# Side-chain requirements for a minibinder against a cupin domain

This site poses a problem of mixed chemistry: acidic and basic side chains lie among hydrophobic strand residues and exposed loop backbone, and a binder must compensate for the water it displaces from each polar group. The target is an (S)-ureidoglycine aminohydrolase cupin domain-containing protein from Roseobacteraceae, possibly a single domain of it. All structures and binding effects described here are predicted, not measured.

Target sequence: MTAAAGQGAFCPQTDIPNPETPMSLLVPLDPSPDFAPKEATAAPERLLEGAPSFKTWELDTALAEAAKWGKIRTGIWEATAGKTISIKGETFEFCHILSGRCEISEDGGETHVFGAGDSFVMKPGFTGSRNTLETVKKIFVIAS

Starting binder sequence: QSELERIKRRLKRILKFLKKLAPRYYKRIANAYNLKQLTDEEYVELYKKLSDNDSGDDNIKLQ

Backbone model:
């Protein structure tokens, strides 16, 4: 999936962008993207229950690759019902739930339920599981 | 505290979690690695392998 060069905010603009033209550094997030997502299912070794499917819309892959402090990824993610292992390793993840319901369970800790309007963070080192109860749509910011 | 020490500590916790919650996956790892005598390189390799490394939370096969 590739965002077209015309995704940037040009004003005034009809020209095709070229490498020497400055691109916008303000990138709005559309929670209902009009481009095709990457689609996937859970890897067998991470699947605990159900047969969840996933859709990922990457907001800006240029930032993810060029960030001086590491990769920063932002976007929209959807998952249907199912339970999977979640092991963050060196990854930080911020999530804001737009719709649906899920449980996040930390190994040796508590289970929290999140629904529309809720936000949470999974810090590096988080080990546990995610159980999607009703199809979840979320905004994510991932640093790695 | 060194980065390697952090990785070893986290990996031990991950393996204990997997042995409990996903024993078939744990067994596959134990067949591929000598978990009692991991080298420093194997600690790093296995830690990266078991950690989420794709969009969202999961290892994702592209459709």
């Amino acid at each position: 999936m590739t965002a077209a060069a015309g995704q940037g905010a040009f004003c005034p603009q009809t020209d095709i962008p070229n490498p020497e033209t400055p691109m916008s550094l303000l990138v709005p997030l559309d929670p209902s993207p009009d481009f095709a997502p990457k689609e996937a299912t859970a890897a067998p070794e991470r699947l605990l229950e159900g047969a969840p499917s996933f859709k990922t819309w990457e907001l800006d892959t240029a930032l993810a690759e060029a960030a001086k402090w590491g990769k920063i990824r932002t976007g929209i993610w959807e998952a249907t019902a199912g339970k999977t292992i979640s092991i963050k390793g060196e990854t930080f993840e911020f999530c804001h739930i737009l719709s649906g319901r899920c449980e996040i369970s930390e190994d040796g800790g508590e289970t929290h339920v999140f629904g529309a309007g809720d936000s949470f963070v999974m810090k590096p080192g988080f080990t546990g599981s995610r159980n999607t109860l009703e199809t979840v749509k979320k905004i994510f910011v991932i640093a790695s | 505290q060194s980065e390697l020490e952090r990785i070893k500590r986290r990996l031990k916790r991950i393996l204990k979690f997997l042995k409990k919650l996903a024993p078939r996956y744990y067994k596959r790892i134990a067949n591929a690695y000598n978990l009692k005598q991991l080298t420093d390189e194997e600690y790093v390799e296995l830690y990266k392998k078991l950690s989420d490394n794709d969009s969202g939370d999961d290892n994702i096969k592209l459709q």

The 63-residue binder has three helices followed by a long terminal loop. Each design mutates the current lead, initially the starting binder, and is compared with it. Target residues are labelled as such; all others belong to the binder.

## Design 1

The Arg10His + Asp58Ser variant is predicted to bind much more weakly than the current lead. In helix 1, Arg10 forms a salt bridge with target Glu90 and hydrogen-bonds to the backbone of target Gly89 and Pro124; the shorter histidine only rests against target Gly125. In the terminal loop, Ser58 gives up the aspartate's contacts with target Phe54 and Arg130. New contacts from Ser55 evidently do not compensate, and either mutation could be responsible.

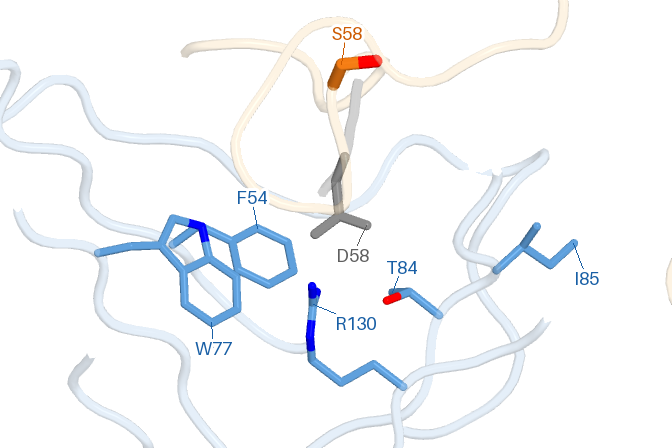
Asp58Ser, with the old side chain in gray, the new one in orange, and target residues including Phe54 and Arg130 in blue. Each close-up shows one of several predicted models, with close polar atoms joined by dashes; some don't hold up in repeat predictions, and the text doesn't count them.

## Design 2

Bearing Ile14Tyr + Leu21Val, the binder is expected to bind less strongly. Both positions lie in helix 1. Tyr14 keeps the isoleucine's contact with target Ile87 and also reaches target Gly89 and Thr127, while Val21 trades target Leu48 for target Ile85. These contacts do not explain the decline, although a bulky ring may fit less comfortably than isoleucine.

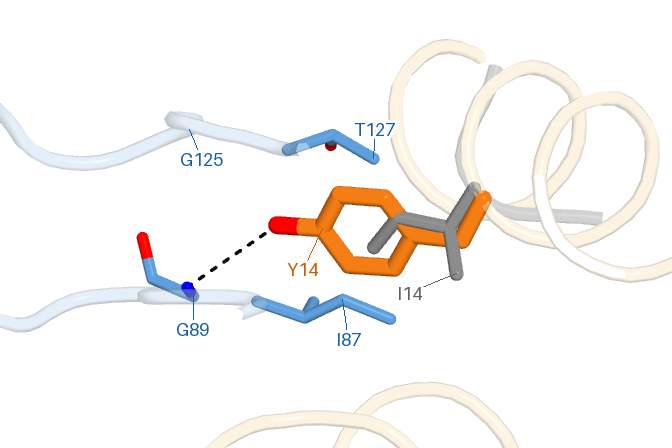
Ile14Tyr with target Ile87, Gly89 and Thr127.

## Design 3

Were the binder to take on Arg6His + Lys20Leu + Ala22Glu + Asp54Ile, the predicted result would be a large loss of binding. His6 reduces a salt bridge with target Glu90 to a hydrogen bond, and Leu20 cannot pair with target Asp107. Glu22 places an acid against target Glu45, and Ile54 loses a backbone hydrogen bond to target Arg73. Poorer charge matching is a plausible shared cause.

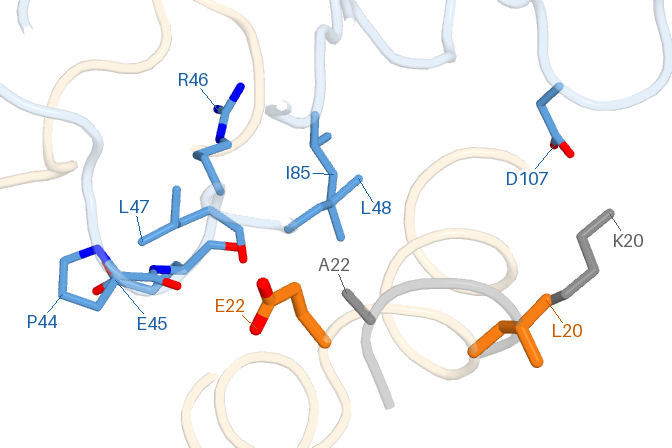
Ala22Glu and Lys20Leu with target Glu45, Leu48, Ile85 and Asp107.

## Design 4

Upon Lys20Leu + Leu21Val, the modelled complex forms about as readily, and the current lead stays. The salt bridge to target Asp107 disappears, and Val21 again moves from target Leu48 to target Ile85. This tolerance suggests that Ile14Tyr drives the decline in design 2, and that Lys20Leu alone does not account for design 3.

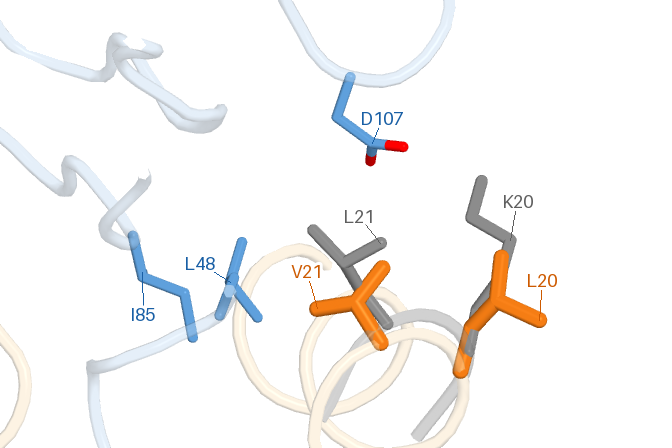
Leu21Val and Lys20Leu with target Leu48, Ile85 and Asp107.

## Design 5

With Arg6Asn + Arg13Thr, binding drops, according to the model. Asn6 only grazes target Glu90, the arginine's salt-bridge partner, and Thr13 loses the hydrogen bond to the backbone of target Gly125. Short, neutral side chains probably lack the reach needed from this end of helix 1.

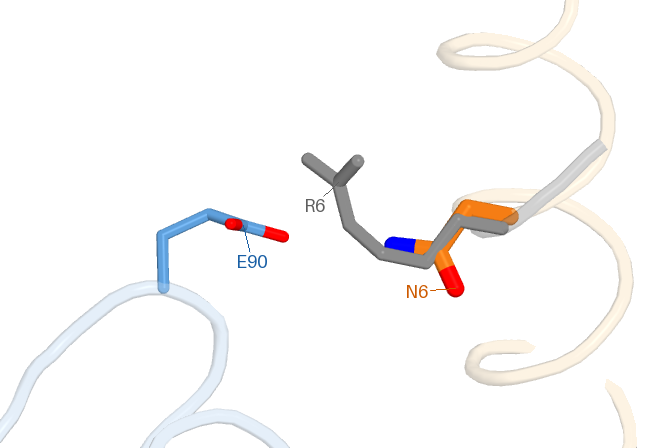
Arg6Asn with target Glu90.

## Design 6

The Arg10Ile + Phe17Ser + Lys20Glu + Asp52Ala variant is predicted to bind far more weakly. It cannot be placed reliably, so only the old contacts are informative. Phe17 covers target Ile85, Asp107, Thr127 and Gly128, while Asp52 pairs with target Arg46 and Lys88. Removing these side chains along with Arg10, and reversing the charge at position 20, likely disrupts several regions at once.

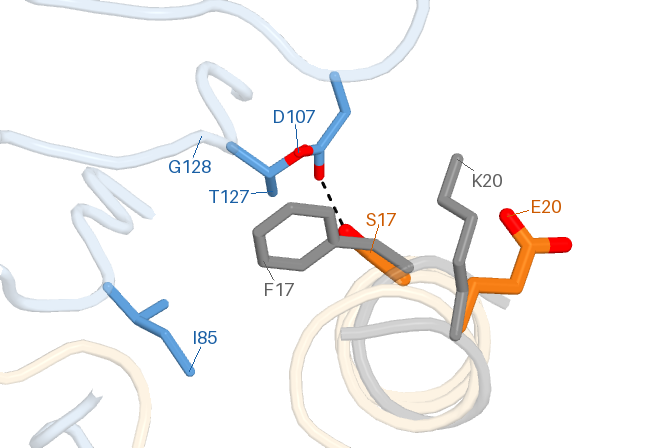
Phe17Ser and Lys20Glu with target Ile85, Asp107, Thr127 and Gly128.

## Design 7

Bearing Ile14Leu + Leu18Phe + Ser51Trp + Asp54Met, the binder is computed to bind much less strongly. No dependable bound arrangement emerges. In the current lead, Ile14 and Leu18 face target Ile87, and the backbones of Ser51 and Asp54 hydrogen-bond to target Arg46 and Arg73, respectively. Added hydrophobic bulk may crowd the helix or distort the loop.

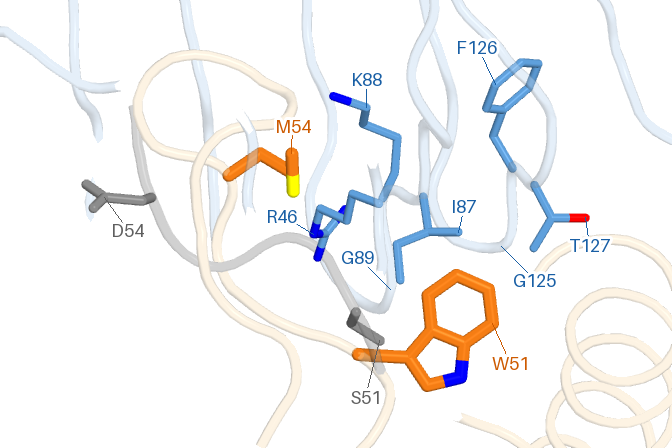
Ser51Trp and Asp54Met with target Arg46, Ile87, Lys88 and Gly89.

## Design 8

Adopting Tyr25Leu + Ser51Lys would bring a large predicted loss of binding. In helix 2, Leu25 lies against target Glu45 as the tyrosine does. The terminal loop changes more: Lys51 and Asp52 shift toward target Gly89 and Glu90, residues 50 to 52 release target Arg46, and Asp52 loses its backbone pairing with target Ile87. This rearrangement seems the likelier cause, though neither mutation is tested alone.

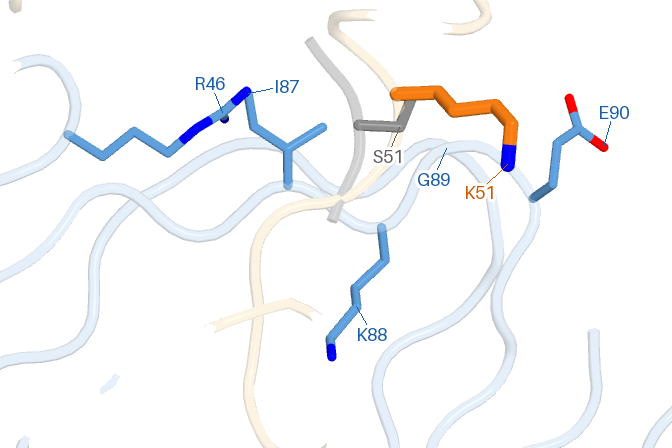
Ser51Lys with target Arg46, Ile87, Gly89 and Glu90.

## Design 9

Upon Asp54Gly + Ser55Thr, the modelled complex forms more readily, and this design becomes the current lead. Gly54 gives up the backbone hydrogen bond to target Arg73. Where serine only brushes the surface, however, Thr55 settles against target Trp77, Lys138 and Phe140 and hydrogen-bonds to target Glu93 and Lys138. Glycine's flexibility may help threonine use both its methyl and its hydroxyl group, but the credit belongs to the pair.

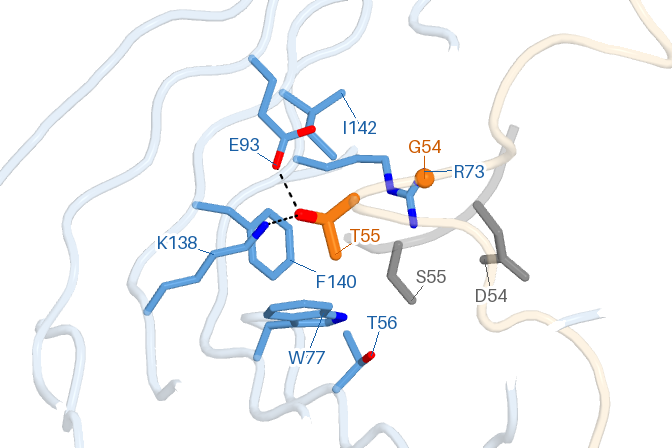
Ser55Thr and Asp54Gly with target Arg73, Trp77, Glu93, Lys138 and Phe140.

## Design 10

With Tyr25Arg + Tyr47His + Gly54Arg + Asp57Glu, predicted binding drops sharply. Arg25 approaches target Arg46 and Arg54 approaches target Lys38, so repulsion between positive charges probably contributes. In helix 3, His47 still touches target Gly89 and Glu90 but lacks the tyrosine's hydrogen bonds to them. Glu57 preserves the salt bridge with target Arg130.

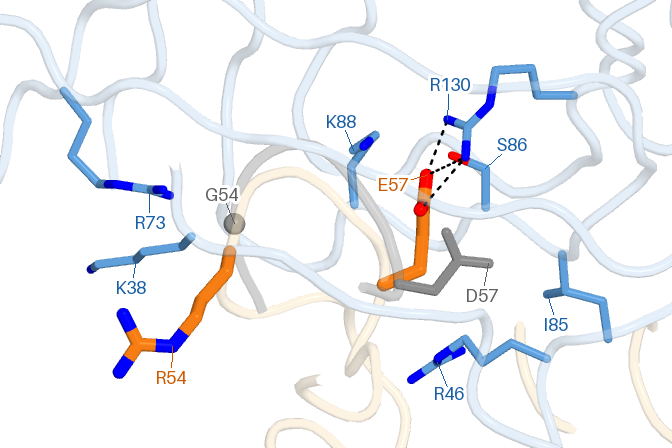
Asp57Glu and Gly54Arg with target Lys38, Arg73 and Arg130.

## Design 11

The Asp57Asn + Asp58Asn variant and the current lead are predicted to bind about equally, so the lead stays. Asn57 loses the salt bridge with target Arg130, and Asn58 leaves target Phe54 and Thr56 for target Arg46. These loop charges appear dispensable, perhaps because pairing at the surface barely repays the cost of shedding water.

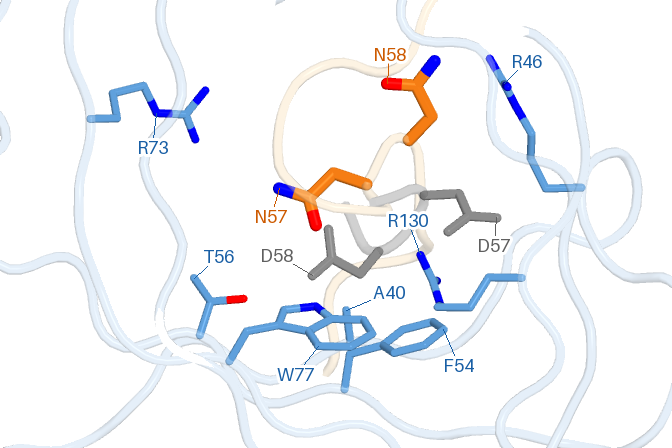
Asp57Asn and Asp58Asn with target Arg46, Phe54, Thr56 and Arg130.

## Design 12

Bearing Phe17Tyr + Leu18Met + Asp52Asn + Ile60Met, the binder is expected to bind far less strongly. Tyr17 retains the phenylalanine's partners, and positions 18 and 60 remain marginal. Asn52 keeps its backbone pairing with target Ile87 but loses the salt bridges to target Arg46 and Lys88 and the contact with target Ser86. Because asparagine is close to aspartate in size, the missing charge is the leading suspect.

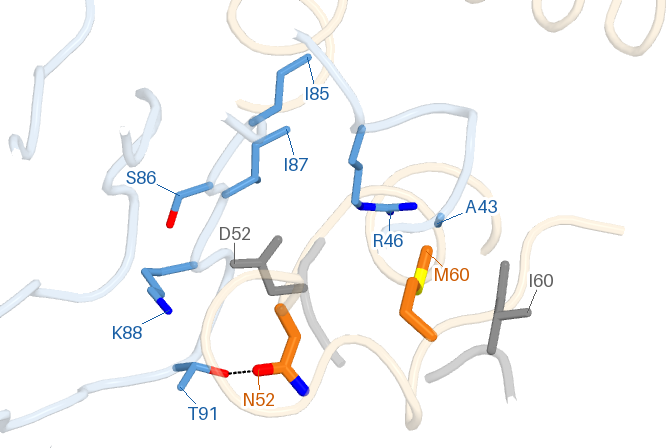
Asp52Asn and Ile60Met with target Ala43, Arg46, Ile87 and Lys88.

## Design 13

Were the binder to take on Arg10Phe + Leu21Arg + Leu50Val + Asp57Ser, the computed result would be a loss of binding. Phe10 maintains packing against target Pro124 and Gly125 but cannot pair with target Glu90. Arg21 exchanges a hydrophobic contact with target Leu48 for a probably repulsive position near target Lys83. Val50 keeps the backbone hydrogen bond to target Arg46, while Ser57 releases target Arg130.

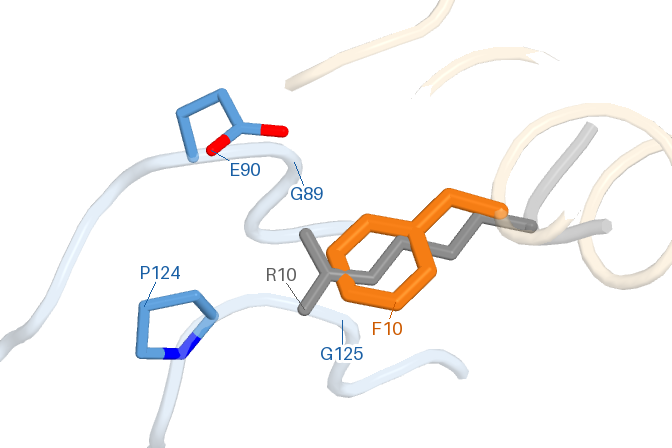
Arg10Phe with target Glu90, Pro124 and Gly125.

## Design 14

Upon Arg10Ser + Tyr25Lys + Ser51Tyr + Asp58Met, the complex is predicted to form much less readily. Its geometry is too uncertain to assign contacts. The mutations remove the arginine paired with target Glu90 and the ring lying against target Glu45 and Ile85, and they enlarge a loop residue whose backbone holds target Arg46. Any of these could contribute.

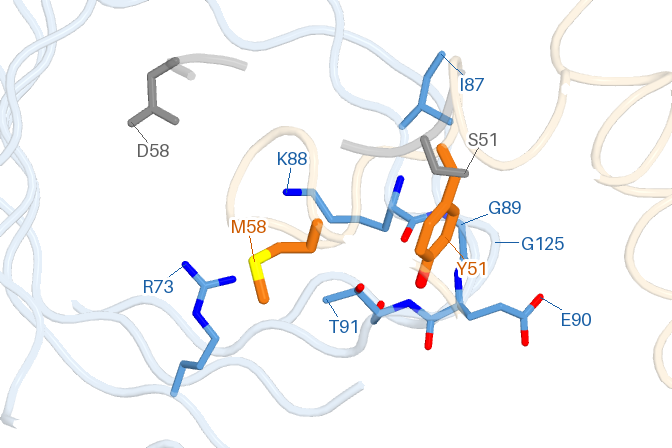
Asp58Met and Ser51Tyr, overlaid on the earlier design's pose, with target Arg73, Ile87, Lys88 and Glu90.

## Design 15

With Arg10Phe + Asp52Asn + Asp57Leu + Leu62Lys, modelled binding falls steeply. Again the binder has no reliable placement. The charges that pair with target Glu90, Arg46, Lys88 and Arg130 are removed together, whereas Leu62 has no persistent contact to lose. The decline exceeds that of design 13, which shares Arg10Phe, consistent with an important role for Asp52.

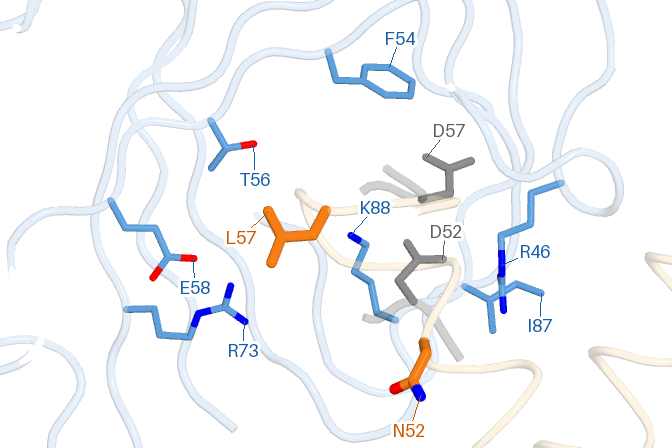
Asp57Leu and Asp52Asn, overlaid on the earlier design's pose, with target Arg46, Phe54, Ile87 and Lys88.

## Design 16

The Gln1Glu + Lys20Arg + Ala22Lys + Asp58Asn variant is predicted to bind more tightly and becomes the current lead. Arg20 forms a salt bridge with target Asp107, which Lys20 no longer holds in the preceding lead. Just after helix 1, where alanine scarcely reaches the target, Lys22 lies along target Glu45 and Leu48 and hydrogen-bonds to the backbone of target Pro44 and Leu47. Glu1 makes no lasting contact and Asn58 only faint ones, so the new basic residues are the likeliest contributors, although neither is isolated.

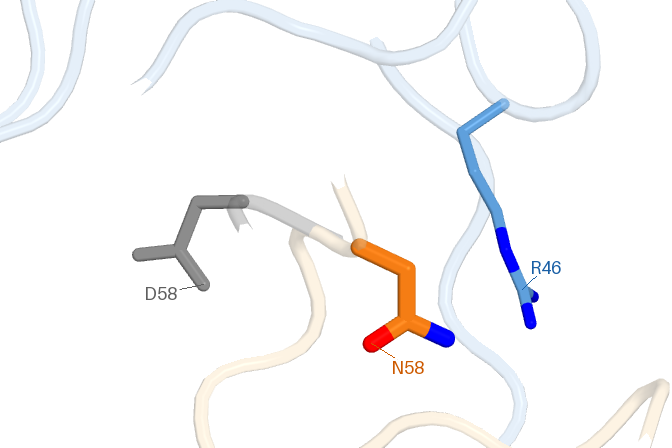
Asp58Asn with target Arg46, the old binder overlaid on the new pose.

## Design 17

Bearing Glu3Arg + Asp57Asn, the binder has essentially unchanged predicted strength, and neither mutation is kept. Arg3, at a previously unengaged position in helix 1, takes over the pairing with target Glu90 from Arg6 and Arg10, suggesting that the source of positive charge can vary. Asn57 loses contact with target Phe54, Thr84 and Arg130, with little apparent cost.

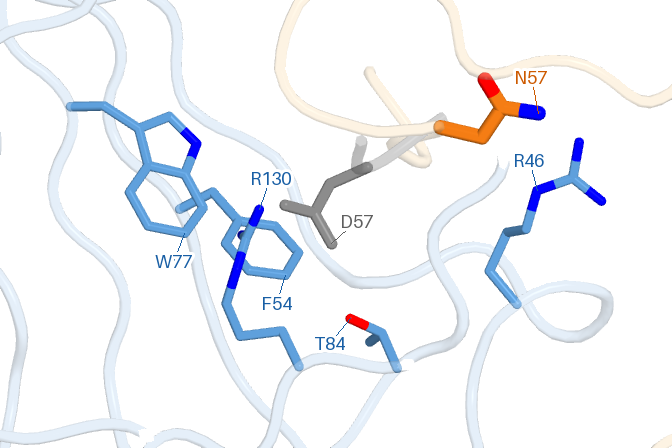
Asp57Asn with target Phe54, Thr84 and Arg130.

## Design 18

Adopting Glu42Gln + Thr55Asp would leave predicted binding about the same, so the current lead stays. Position 42 in helix 3 makes no stable contact with either side chain. Asp55 loses the threonine's packing against target Trp77, while Asp57 gains a salt bridge with target Lys88 but also nears the like-charged target Glu93. The loop may be exchanging contacts of similar worth.

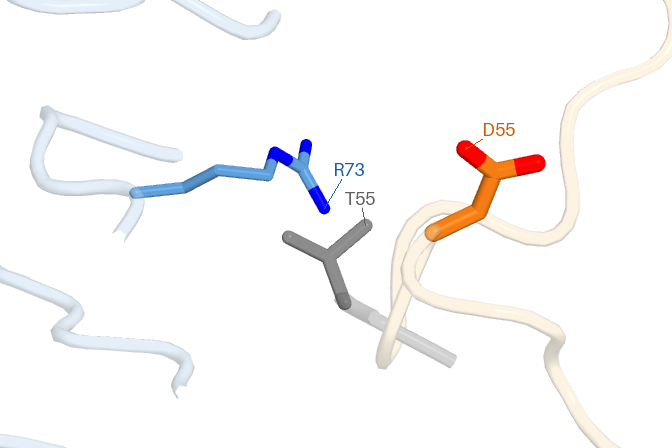
Thr55Asp with target Arg73, the old binder overlaid on the new pose.

## Design 19

Upon Phe17Arg + Asp57Phe, the modelled complex forms far less readily. Arg17 pairs with target Asp107 in place of Arg20 and abandons the ring's packing against target Ile85 and Thr127. Phe57 finds no stable partner. Since design 17 tolerates losing the Asp57 contacts, removal of the Phe17 ring is the more probable cause, though a penalty from bulk at position 57 cannot be excluded.

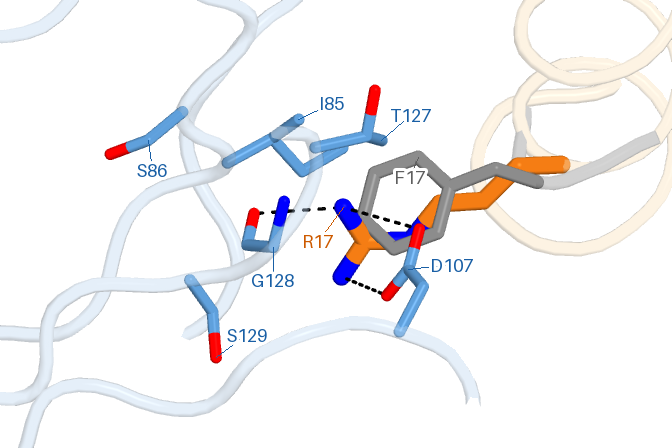
Phe17Arg with target Ile85, Asp107, Thr127 and Gly128.

## The resulting binder

Design 16 is the best overall and is predicted to bind better than the starting binder, with a confidently modelled interface. It carries Gln1Glu + Lys20Arg + Ala22Lys + Asp54Gly + Ser55Thr + Asp58Asn.

Final sequence: ESELERIKRRLKRILKFLKRLKPRYYKRIANAYNLKQLTDEEYVELYKKLSDNGTGDNNIKLQ

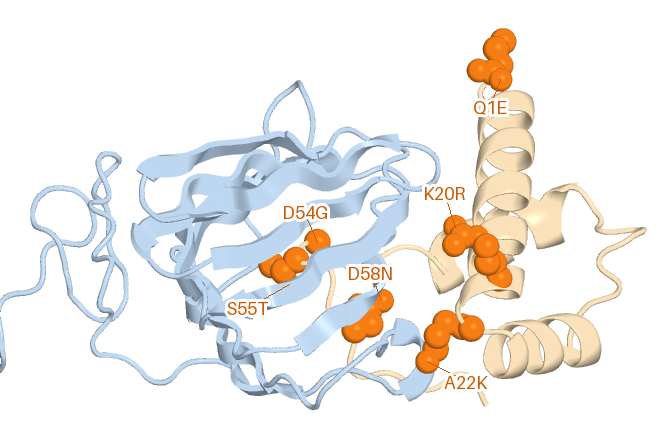
The whole final complex, with the target in pale blue, the binder in pale orange and side chains that differ from the start as orange spheres.

## What this target wants from a binder

Because mutations come in groups, individual roles remain inferences. The predictions favor an interface carried by arginines at positions 6 and 10 facing target Glu90, an aromatic ring at 17 over target Ile85 and Thr127, and aspartate at 52 between target Arg46 and Lys88. Aliphatic Ile14 against target Ile87 and hydrogen-bonding Tyr47 beside target Gly89 appear to support these anchors.

The predicted gains come with long basic side chains at 20 and 22, and with glycine at 54 beside threonine at 55, although aspartate is also tolerated at 55. Positions 57 and 58 accept neutral asparagine.

The predictions disfavor neutralizing Asp52, shortening the helix 1 arginines, enlarging Ser51, and placing like charges together, as with arginine at 21, 25 or 54 or glutamate at 22. They give little reward to new contacts gained by displacing an existing anchor.